The target is a peroxiredoxin from the Terrabacteria group of bacteria.

Target sequence: MSDQSLHELPPDLPAPEDDGAADGLEGRAVPAIALESTTGEKVDLATAGQGTLVVYVYPRTGTPGQPLPPGWQQAPGAFGCTAENCAFRDHARQLAEVGARVLGVSAQPLGEQLEFAAREQMPYPLLNDSRLALAETLALPTFEIAGMRLYRRLTFVAHRGKIERVFYPVFPPDEHPRDVVAWLAERKLR

Starting minibinder: MKENLKEFKKKLKEELKLFKRALEIYKERHKRGEISEKYLKRFEKLYQKFKEEYEEEEEKAENQ

This is the structural model for those sequences.
Amino acid sequence: MSDQSLHELPPDLPAPEDDGAADGLEGRAVPAIALESTTGEKVDLATAGQGTLVVYVYPRTGTPGQPLPPGWQQAPGAFGCTAENCAFRDHARQLAEVGARVLGVSAQPLGEQLEFAAREQMPYPLLNDSRLALAETLALPTFEIAGMRLYRRLTFVAHRGKIERVFYPVFPPDEHPRDVVAWLAERKLR
Amino acid sequence: MKENLKEFKKKLKEELKLFKRALEIYKERHKRGEISEKYLKRFEKLYQKFKEEYEEEEEKAENQ
């Protein structure tokens, strides 16, 4: 029971450009910020980041039966949150095999995020940062559309409390989780 | 403005509806034995907290 249009990427989506907004992120400490999550428990990112942790940050998942915000498909990097989340879900076992936990983060309203996680049966927490605490602390890039300020799509890998790798910009979003798994597998061989 | 307040209230109502939809999905999973009652009660508690916060924000916006 999924909305097929949200799970599939339209052809010819505009690719986001690397604007350098994430250049200072690698090497930084994972902040001690506790966020509400789709499991009903708060998750402290610093605690979660003691091991190997993948944090993917995404703009906003759509809701079946509701129109997308005006201009969404034309905003580089905005479309594809359902595809990205579902692809990470489908790779969760492979991530665990290479020693990583995975968490998603969005500034979208919590109700939307909870409905998405329930409907798509997400097997790990999605964290709510509608207050943009990560933007304040880590200077994560954001954009504005339709009266909302949302995160640009970015993934970071943390290990032992420090950000070890950053993927930014992320495109295409449905293929991205495979790239993260590959990077972690190669890292393990070093 | 009254128009901005109307839009704000609409967004809050839509959010509460989506949260309730998520809760109904978890209730159905519980009936099917896929999640425990303890797990379901956690979401029911989160829903009540969320609803109370939304009602407080609506009252603040009306008093502005």

All structures and changes in binding described here came from calculation, not experiment.

## Trial 1: positions 1, 15, 18 and 43

Mutating the binder's methionine 1 to serine, glutamate 15 to aspartate, leucine 18 to glycine and phenylalanine 43 to isoleucine left computed binding about level. On the first helix, Asp15 kept glutamate's hydrogen bonds to the backbone of target Gly111 and Glu112, while Gly18 gave up most of leucine's packing. On the second, Ile43 exchanged target Thr38 for Leu114. Gains and losses may have cancelled, and the starting design remained the current lead.

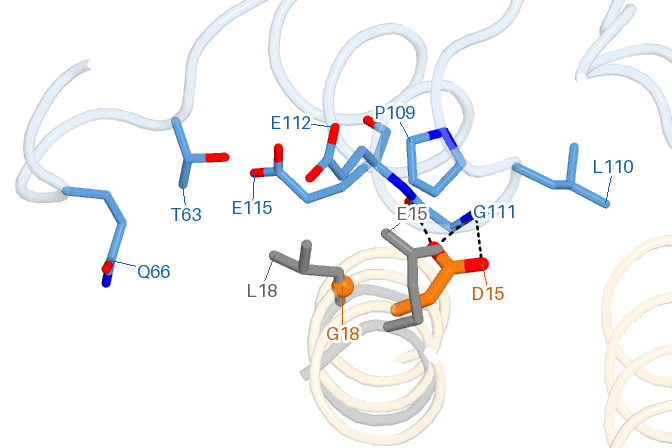
Glutamate 15 to aspartate and leucine 18 to glycine near target Gly111, Glu112 and Glu115, with old side chains gray, new ones orange and target residues blue. Dashes in these pictures mark polar contacts in a single prediction; the discussion ignores those that don't recur across predictions.

## Trial 2: positions 15, 19, 42 and 43

Glutamate 15 to threonine, phenylalanine 19 to leucine, arginine 42 to histidine and phenylalanine 43 to tyrosine were strongly disfavored by the calculation. No reliable bound structure emerged. All four original residues had touched the target, including Arg42 through a salt bridge to target Glu41, so blame could not be assigned.

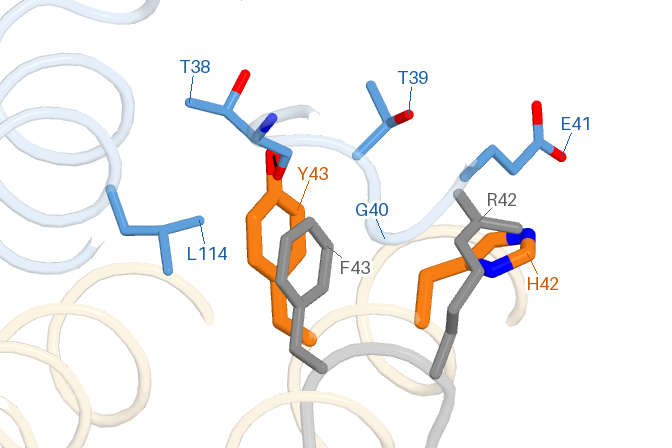
Phenylalanine 43 to tyrosine and arginine 42 to histidine beside target Thr38 through Glu41.

## Trial 3: positions 15, 21, 43 and 46

With glutamate 15 to asparagine, arginine 21 to phenylalanine, phenylalanine 43 to tyrosine and leucine 46 to glutamine, the design ranked far lower. Its placement was uncertain, but phenylalanine could not have reproduced Arg21's salt bridge to target Glu115, one possible cost.

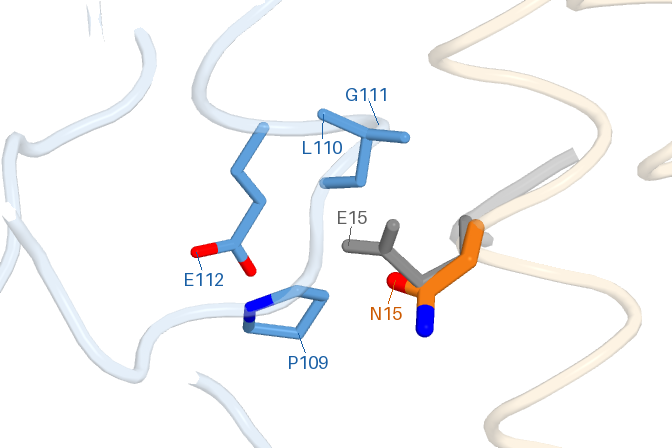
Glutamate 15 to asparagine beside target Pro109 through Glu112.

## Trial 4: positions 21, 29 and 42

Computed binding fell steeply with arginine 21 to valine, arginine 29 to leucine and arginine 42 to lysine. Val21 still touched target Glu115 but could not pair with its charge. Lys42 kept the salt bridge to target Glu41 yet lost the hydrogen bond to the backbone of target Thr39. Both losses plausibly contributed.

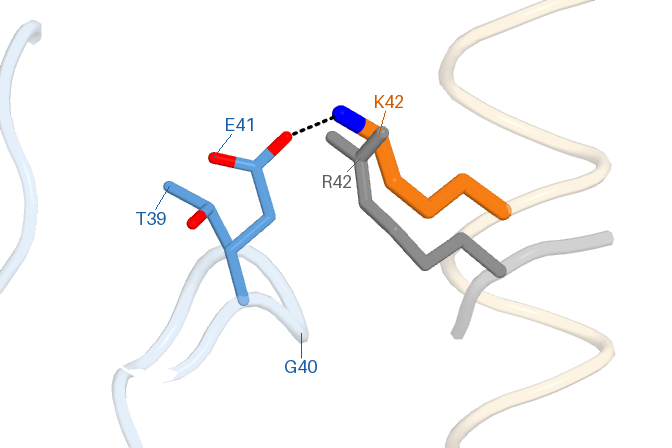
Arginine 42 to lysine near target Thr39, Gly40 and Glu41.

## Trial 5: positions 15, 22 and 26

The calculation heavily disfavored glutamate 15 to asparagine, alanine 22 to arginine and tyrosine 26 to glutamate. It gave no dependable complex. Ala22 and Tyr26 had rested against Leu114 and Ala118 on a target helix, a nonpolar patch that probably suited charged side chains poorly.

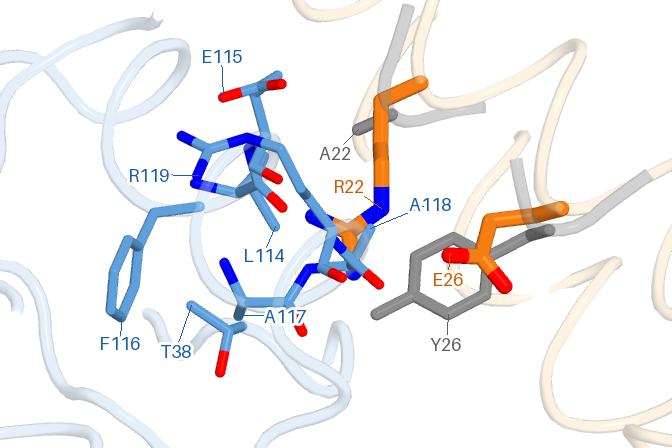
Alanine 22 to arginine and tyrosine 26 to glutamate, overlaid on the earlier design's pose near target Leu114 and Ala118.

## Trial 6: positions 15 and 39

Glutamate 15 to arginine with tyrosine 39 to serine ranked much lower. Arginine might have been expected to attract target Glu112, but the binder could not be placed with confidence. Its bulk may have fitted poorly, or the binder may have missed Tyr39, although that ring had only grazed the target.

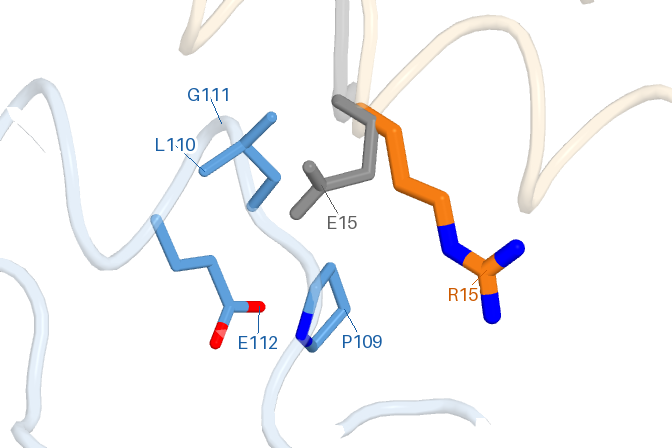
Glutamate 15 to arginine near target Pro109 through Glu112.

## Trial 7: positions 15 and 29

Glutamate 15 to isoleucine and arginine 29 to histidine sent computed binding sharply down. Ile15 touched only target Pro109, giving up the backbone hydrogen bonds, while His29 settled against target Ala118. Isoleucine's branching near the backbone may have been awkward here, but the mutations were not tested separately.

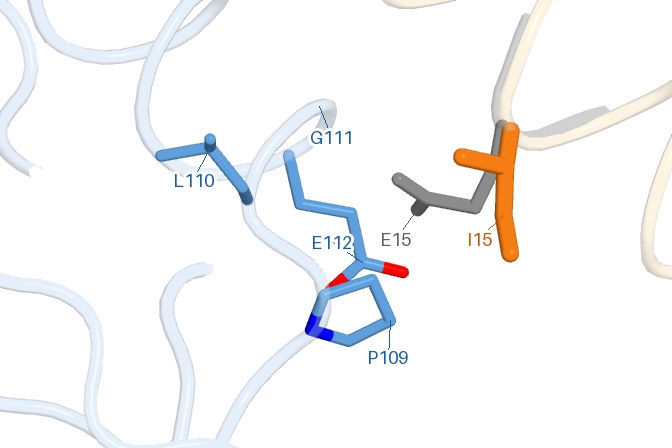
Glutamate 15 to isoleucine beside target Pro109 and Gly111.

## Trial 8: positions 15 and 19

Glutamate 15 to aspartate with phenylalanine 19 to histidine was favored by the calculation. Asp15 preserved the hydrogen bonds at the start of the target helix, where exposed backbone amides generally welcome a carboxylate. Phe19 had packed only against target Leu114, whereas His19 also reached Leu110 and Gly111, suggesting a closer fit. This variant became the current lead.

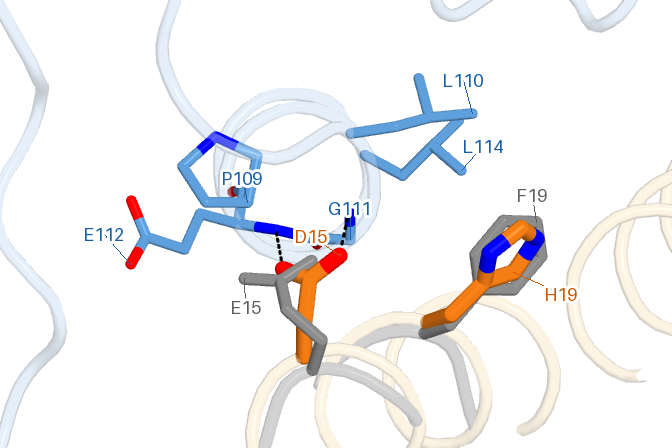
Glutamate 15 to aspartate and phenylalanine 19 to histidine near target Pro109 through Glu112 and Leu114.

## Trial 9: positions 43 and 46

The pairing of phenylalanine 43 to tyrosine and leucine 46 to threonine ranked far below the current lead. No trustworthy arrangement was found. Phe43 had lain against target Thr38 and Thr39, and Leu46 against target Leu114, so added polarity may have spoiled the second helix's packing.

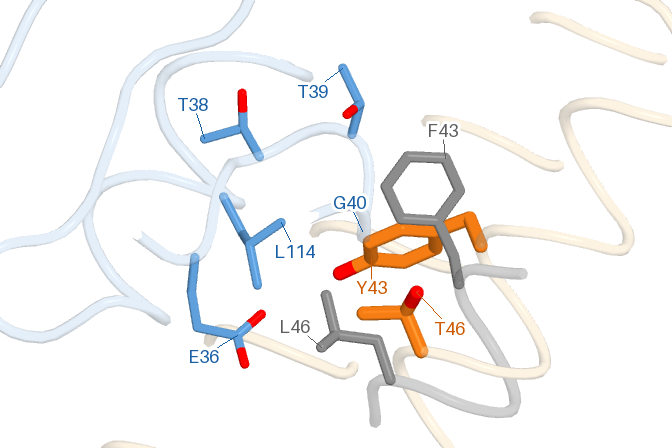
Phenylalanine 43 to tyrosine and leucine 46 to threonine near target Thr38, Thr39 and Leu114.

## Trial 10: positions 14, 21 and 42

Computed binding went down with glutamate 14 to tyrosine, arginine 21 to lysine and arginine 42 to asparagine. Tyr14 gained contact with target Gln66. Lys21 kept the salt bridge to target Glu115 but lost its packing, and Asn42 retained only a hydrogen bond to target Glu41. The new contact apparently did not offset these losses.

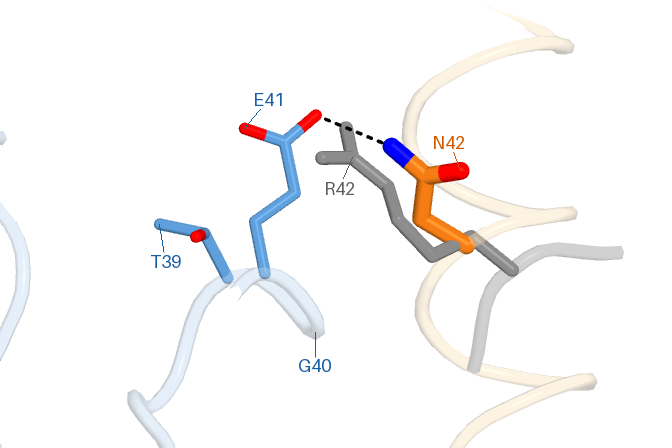
Arginine 42 to asparagine beside target Thr39 through Glu41.

## Trial 11: positions 18, 42, 50 and 52

Leucine 18 to glycine, arginine 42 to asparagine, phenylalanine 50 to isoleucine and glutamate 52 to lysine were strongly disfavored. Gly18 hardly reached the target, Asn42 made no lasting contact, and Ile50 lost phenylalanine's packing against target Glu36 and Leu110. Thinning the interface on both helices was the likely cause.

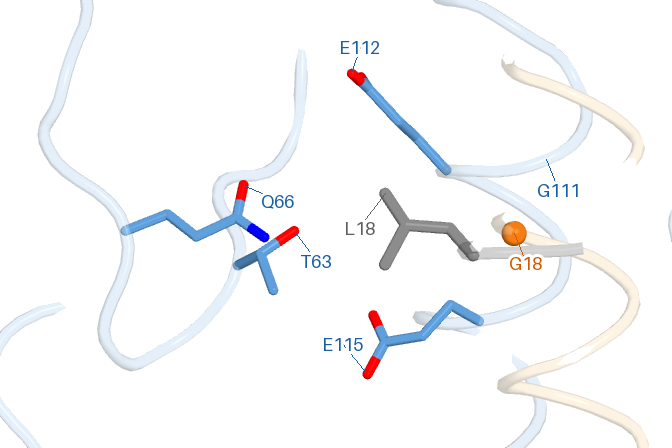
Leucine 18 to glycine opposite target Gly111, Glu112 and Glu115.

## Trial 12: positions 26, 29, 42 and 49

The design ranked lower with tyrosine 26 to tryptophan, arginine 29 to glutamine, arginine 42 to lysine and lysine 49 to arginine. Trp26 added contact with target Leu114, and positions 42 and 49 kept their salt bridges. However, Gln29 lost Arg29's hydrogen bond to the backbone of target Ala118, and Lys42 no longer packed against target Gly40, which may have outweighed the gain.

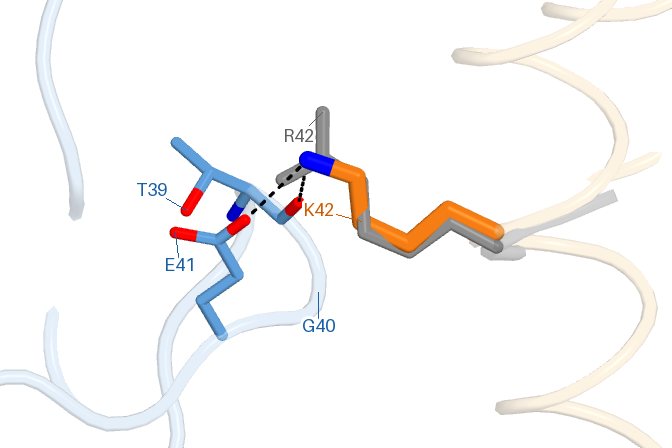
Arginine 42 to lysine alongside target Thr39 through Glu41.

## Trial 13: positions 18, 29 and 54

Leucine 18 to tyrosine, arginine 29 to tyrosine and tyrosine 54 to glutamine made little difference to the ranking. Tyr18 kept leucine's packing, and the new tyrosines added hydrogen bonds to target Thr63 and Gln121, respectively. Asp15 meanwhile lost part of its hold on the target helix, perhaps cancelling the benefit. The current lead stood.

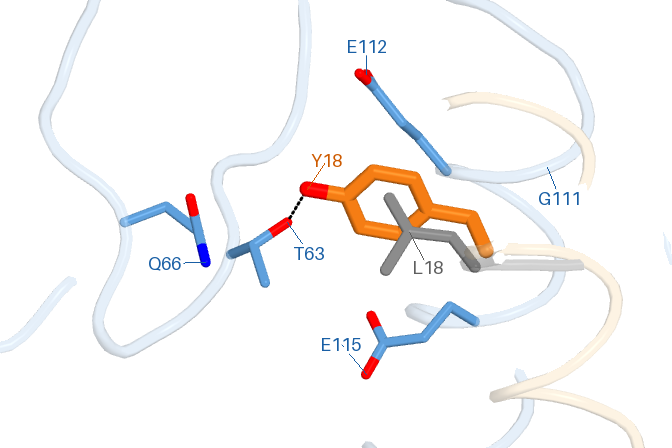
Leucine 18 to tyrosine near target Thr63, Gly111, Glu112 and Glu115.

## Trial 14: positions 43, 48 and 55

Computed binding went up with phenylalanine 43 to isoleucine, glutamine 48 to leucine and glutamate 55 to leucine. Ile43 left target Thr38 but stayed on Thr39, where the binder's Tyr39 now packed too. Neither leucine made steady contact with the target. The smaller residue at 43 may have let the second helix sit better, though the contacts did not settle this. All three mutations were carried forward.

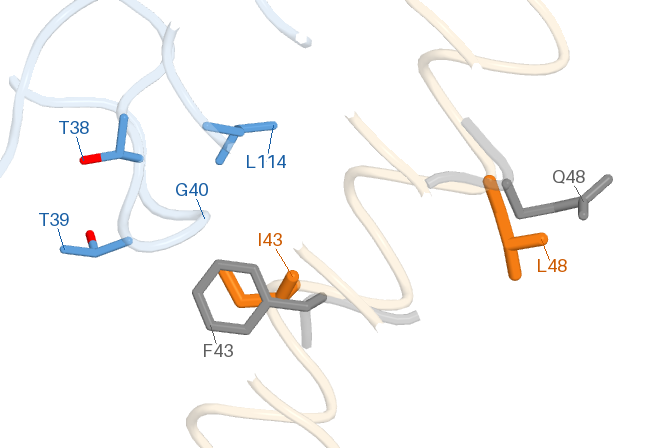
Phenylalanine 43 to isoleucine and glutamine 48 to leucine, shown with target Thr38, Thr39, Gly40 and Leu114.

## Trial 15: positions 15, 39, 42 and 49

Aspartate 15 to leucine, tyrosine 39 to phenylalanine, arginine 42 to asparagine and lysine 49 to glutamate together ranked higher. Leu15 kept only the contact with target Pro109, and Phe39 stayed against target Thr39. Asn42 hydrogen-bonded to target Glu41 and the Thr39 backbone, while Leu46 gained contact with target Gly40.

Salt bridges to target Glu36 and Glu41 were lost, but so were the like-charge pairings of Asp15 with target Glu112 and Lys49 with target Lys42. Relief of repulsion may have helped, although no mutation could be credited alone. This became the current lead.

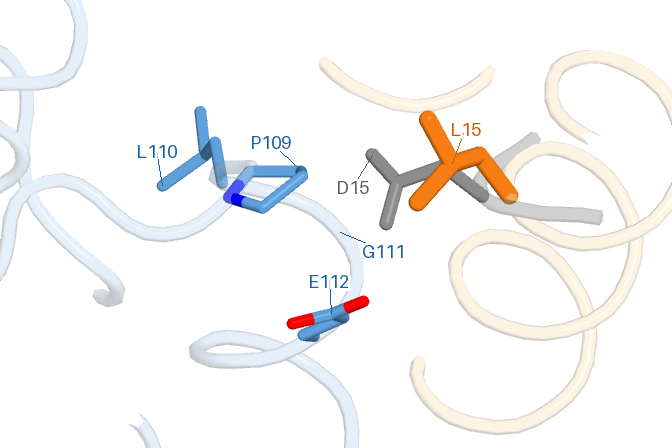
Aspartate 15 to leucine beside target Pro109 through Glu112.

## Trial 16: positions 21 and 29

Arginine 21 to proline with arginine 29 to asparagine was heavily disfavored. The binder had no well-defined position on the target. Arg29 had only brushed the surface, making proline the likelier cause: it could not form the salt bridge to target Glu115, and it tends to break helices.

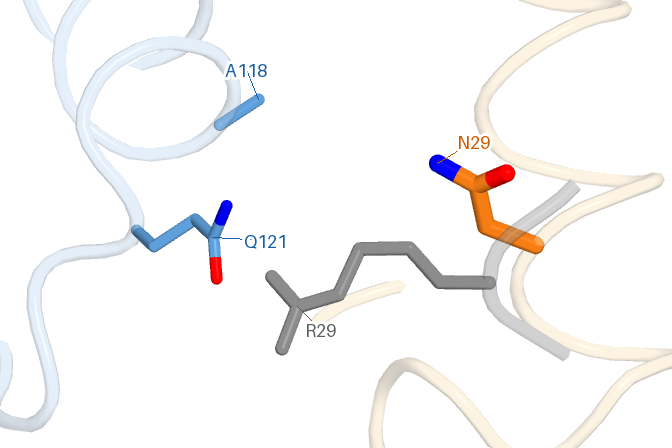
Arginine 29 to asparagine, overlaid on the earlier design's pose near target Ala118 and Gln121.

## Trial 17: positions 10 and 18

Lysine 10 to phenylalanine and leucine 18 to glycine lowered computed binding greatly. Position 10 made no steady target contact before or after. Gly18 gave up leucine's packing against target Gly111, Glu112 and Glu115, and Asn42 lost its hydrogen bond to target Thr39. Glycine's missing side chain and poor helix propensity probably dominated.

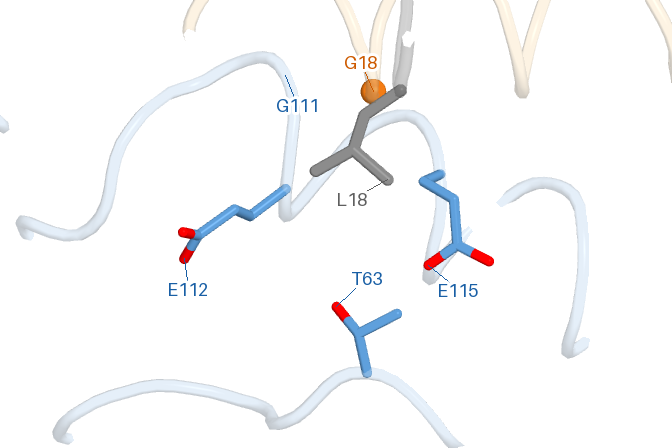
Leucine 18 to glycine facing target Gly111, Glu112 and Glu115.

## Trial 18: positions 14 and 18

Glutamate 14 to tyrosine with leucine 18 to glycine ranked far lower. Tyr14 merely skimmed target Arg60 and Glu112, and the losses at Gly18 and Asn42 recurred. This again implicated glycine, whose cost in trial 1 may have been masked by the accompanying mutations.

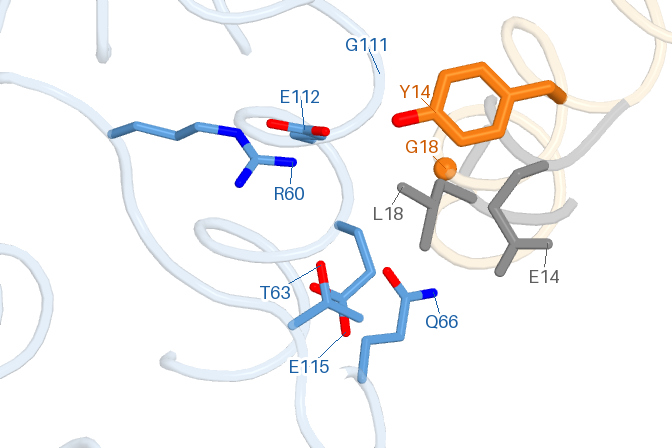
Leucine 18 to glycine and glutamate 14 to tyrosine near target Arg60, Gly111, Glu112 and Glu115.

## What the predictions favor

The best design came from trial 15 and retained mutations from trials 8 and 14. It ranked far above the start, with a confidently predicted interface.

Final sequence: MKENLKEFKKKLKELLKLHKRALEIYKERHKRGEISEKFLKNIEKLYLEFKEEYLEEEEKAENQ

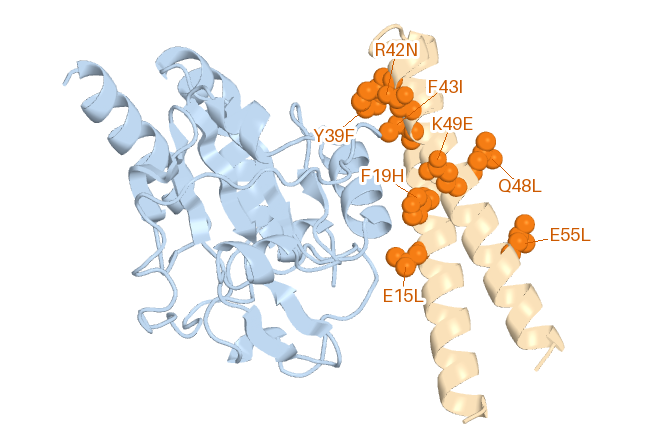
The final complex, with the target pale blue, the binder pale orange and side chains that differ from the start as orange spheres.

Along the target helix from Leu110 to Ala118, the predictions favored a substantial side chain at binder position 18 and arginine at 21 to pair with target Glu115. His19 and the small Ala22 covered target Leu114, while Ile25 and Tyr26 covered target Ala118. Beside target Pro109, both aspartate and leucine at 15 appeared in improved designs, so its backbone hydrogen bonds seemed dispensable.

At the target's Thr39 to Glu41 loop, the favored design placed nonpolar Phe39 and Ile43 against the threonine, with Leu46 reaching across to the target helix. Lys38 paired with target Glu41, and Asn42 supplied hydrogen bonds, although asparagine there was favored in only one combination.

The calculations argued for avoiding glycine at 18, uncharged residues at 21, charges at 22 and 26, tyrosine at 43 and polar residues at 46. Since mutations always came in groups, each of these preferences remained an inference.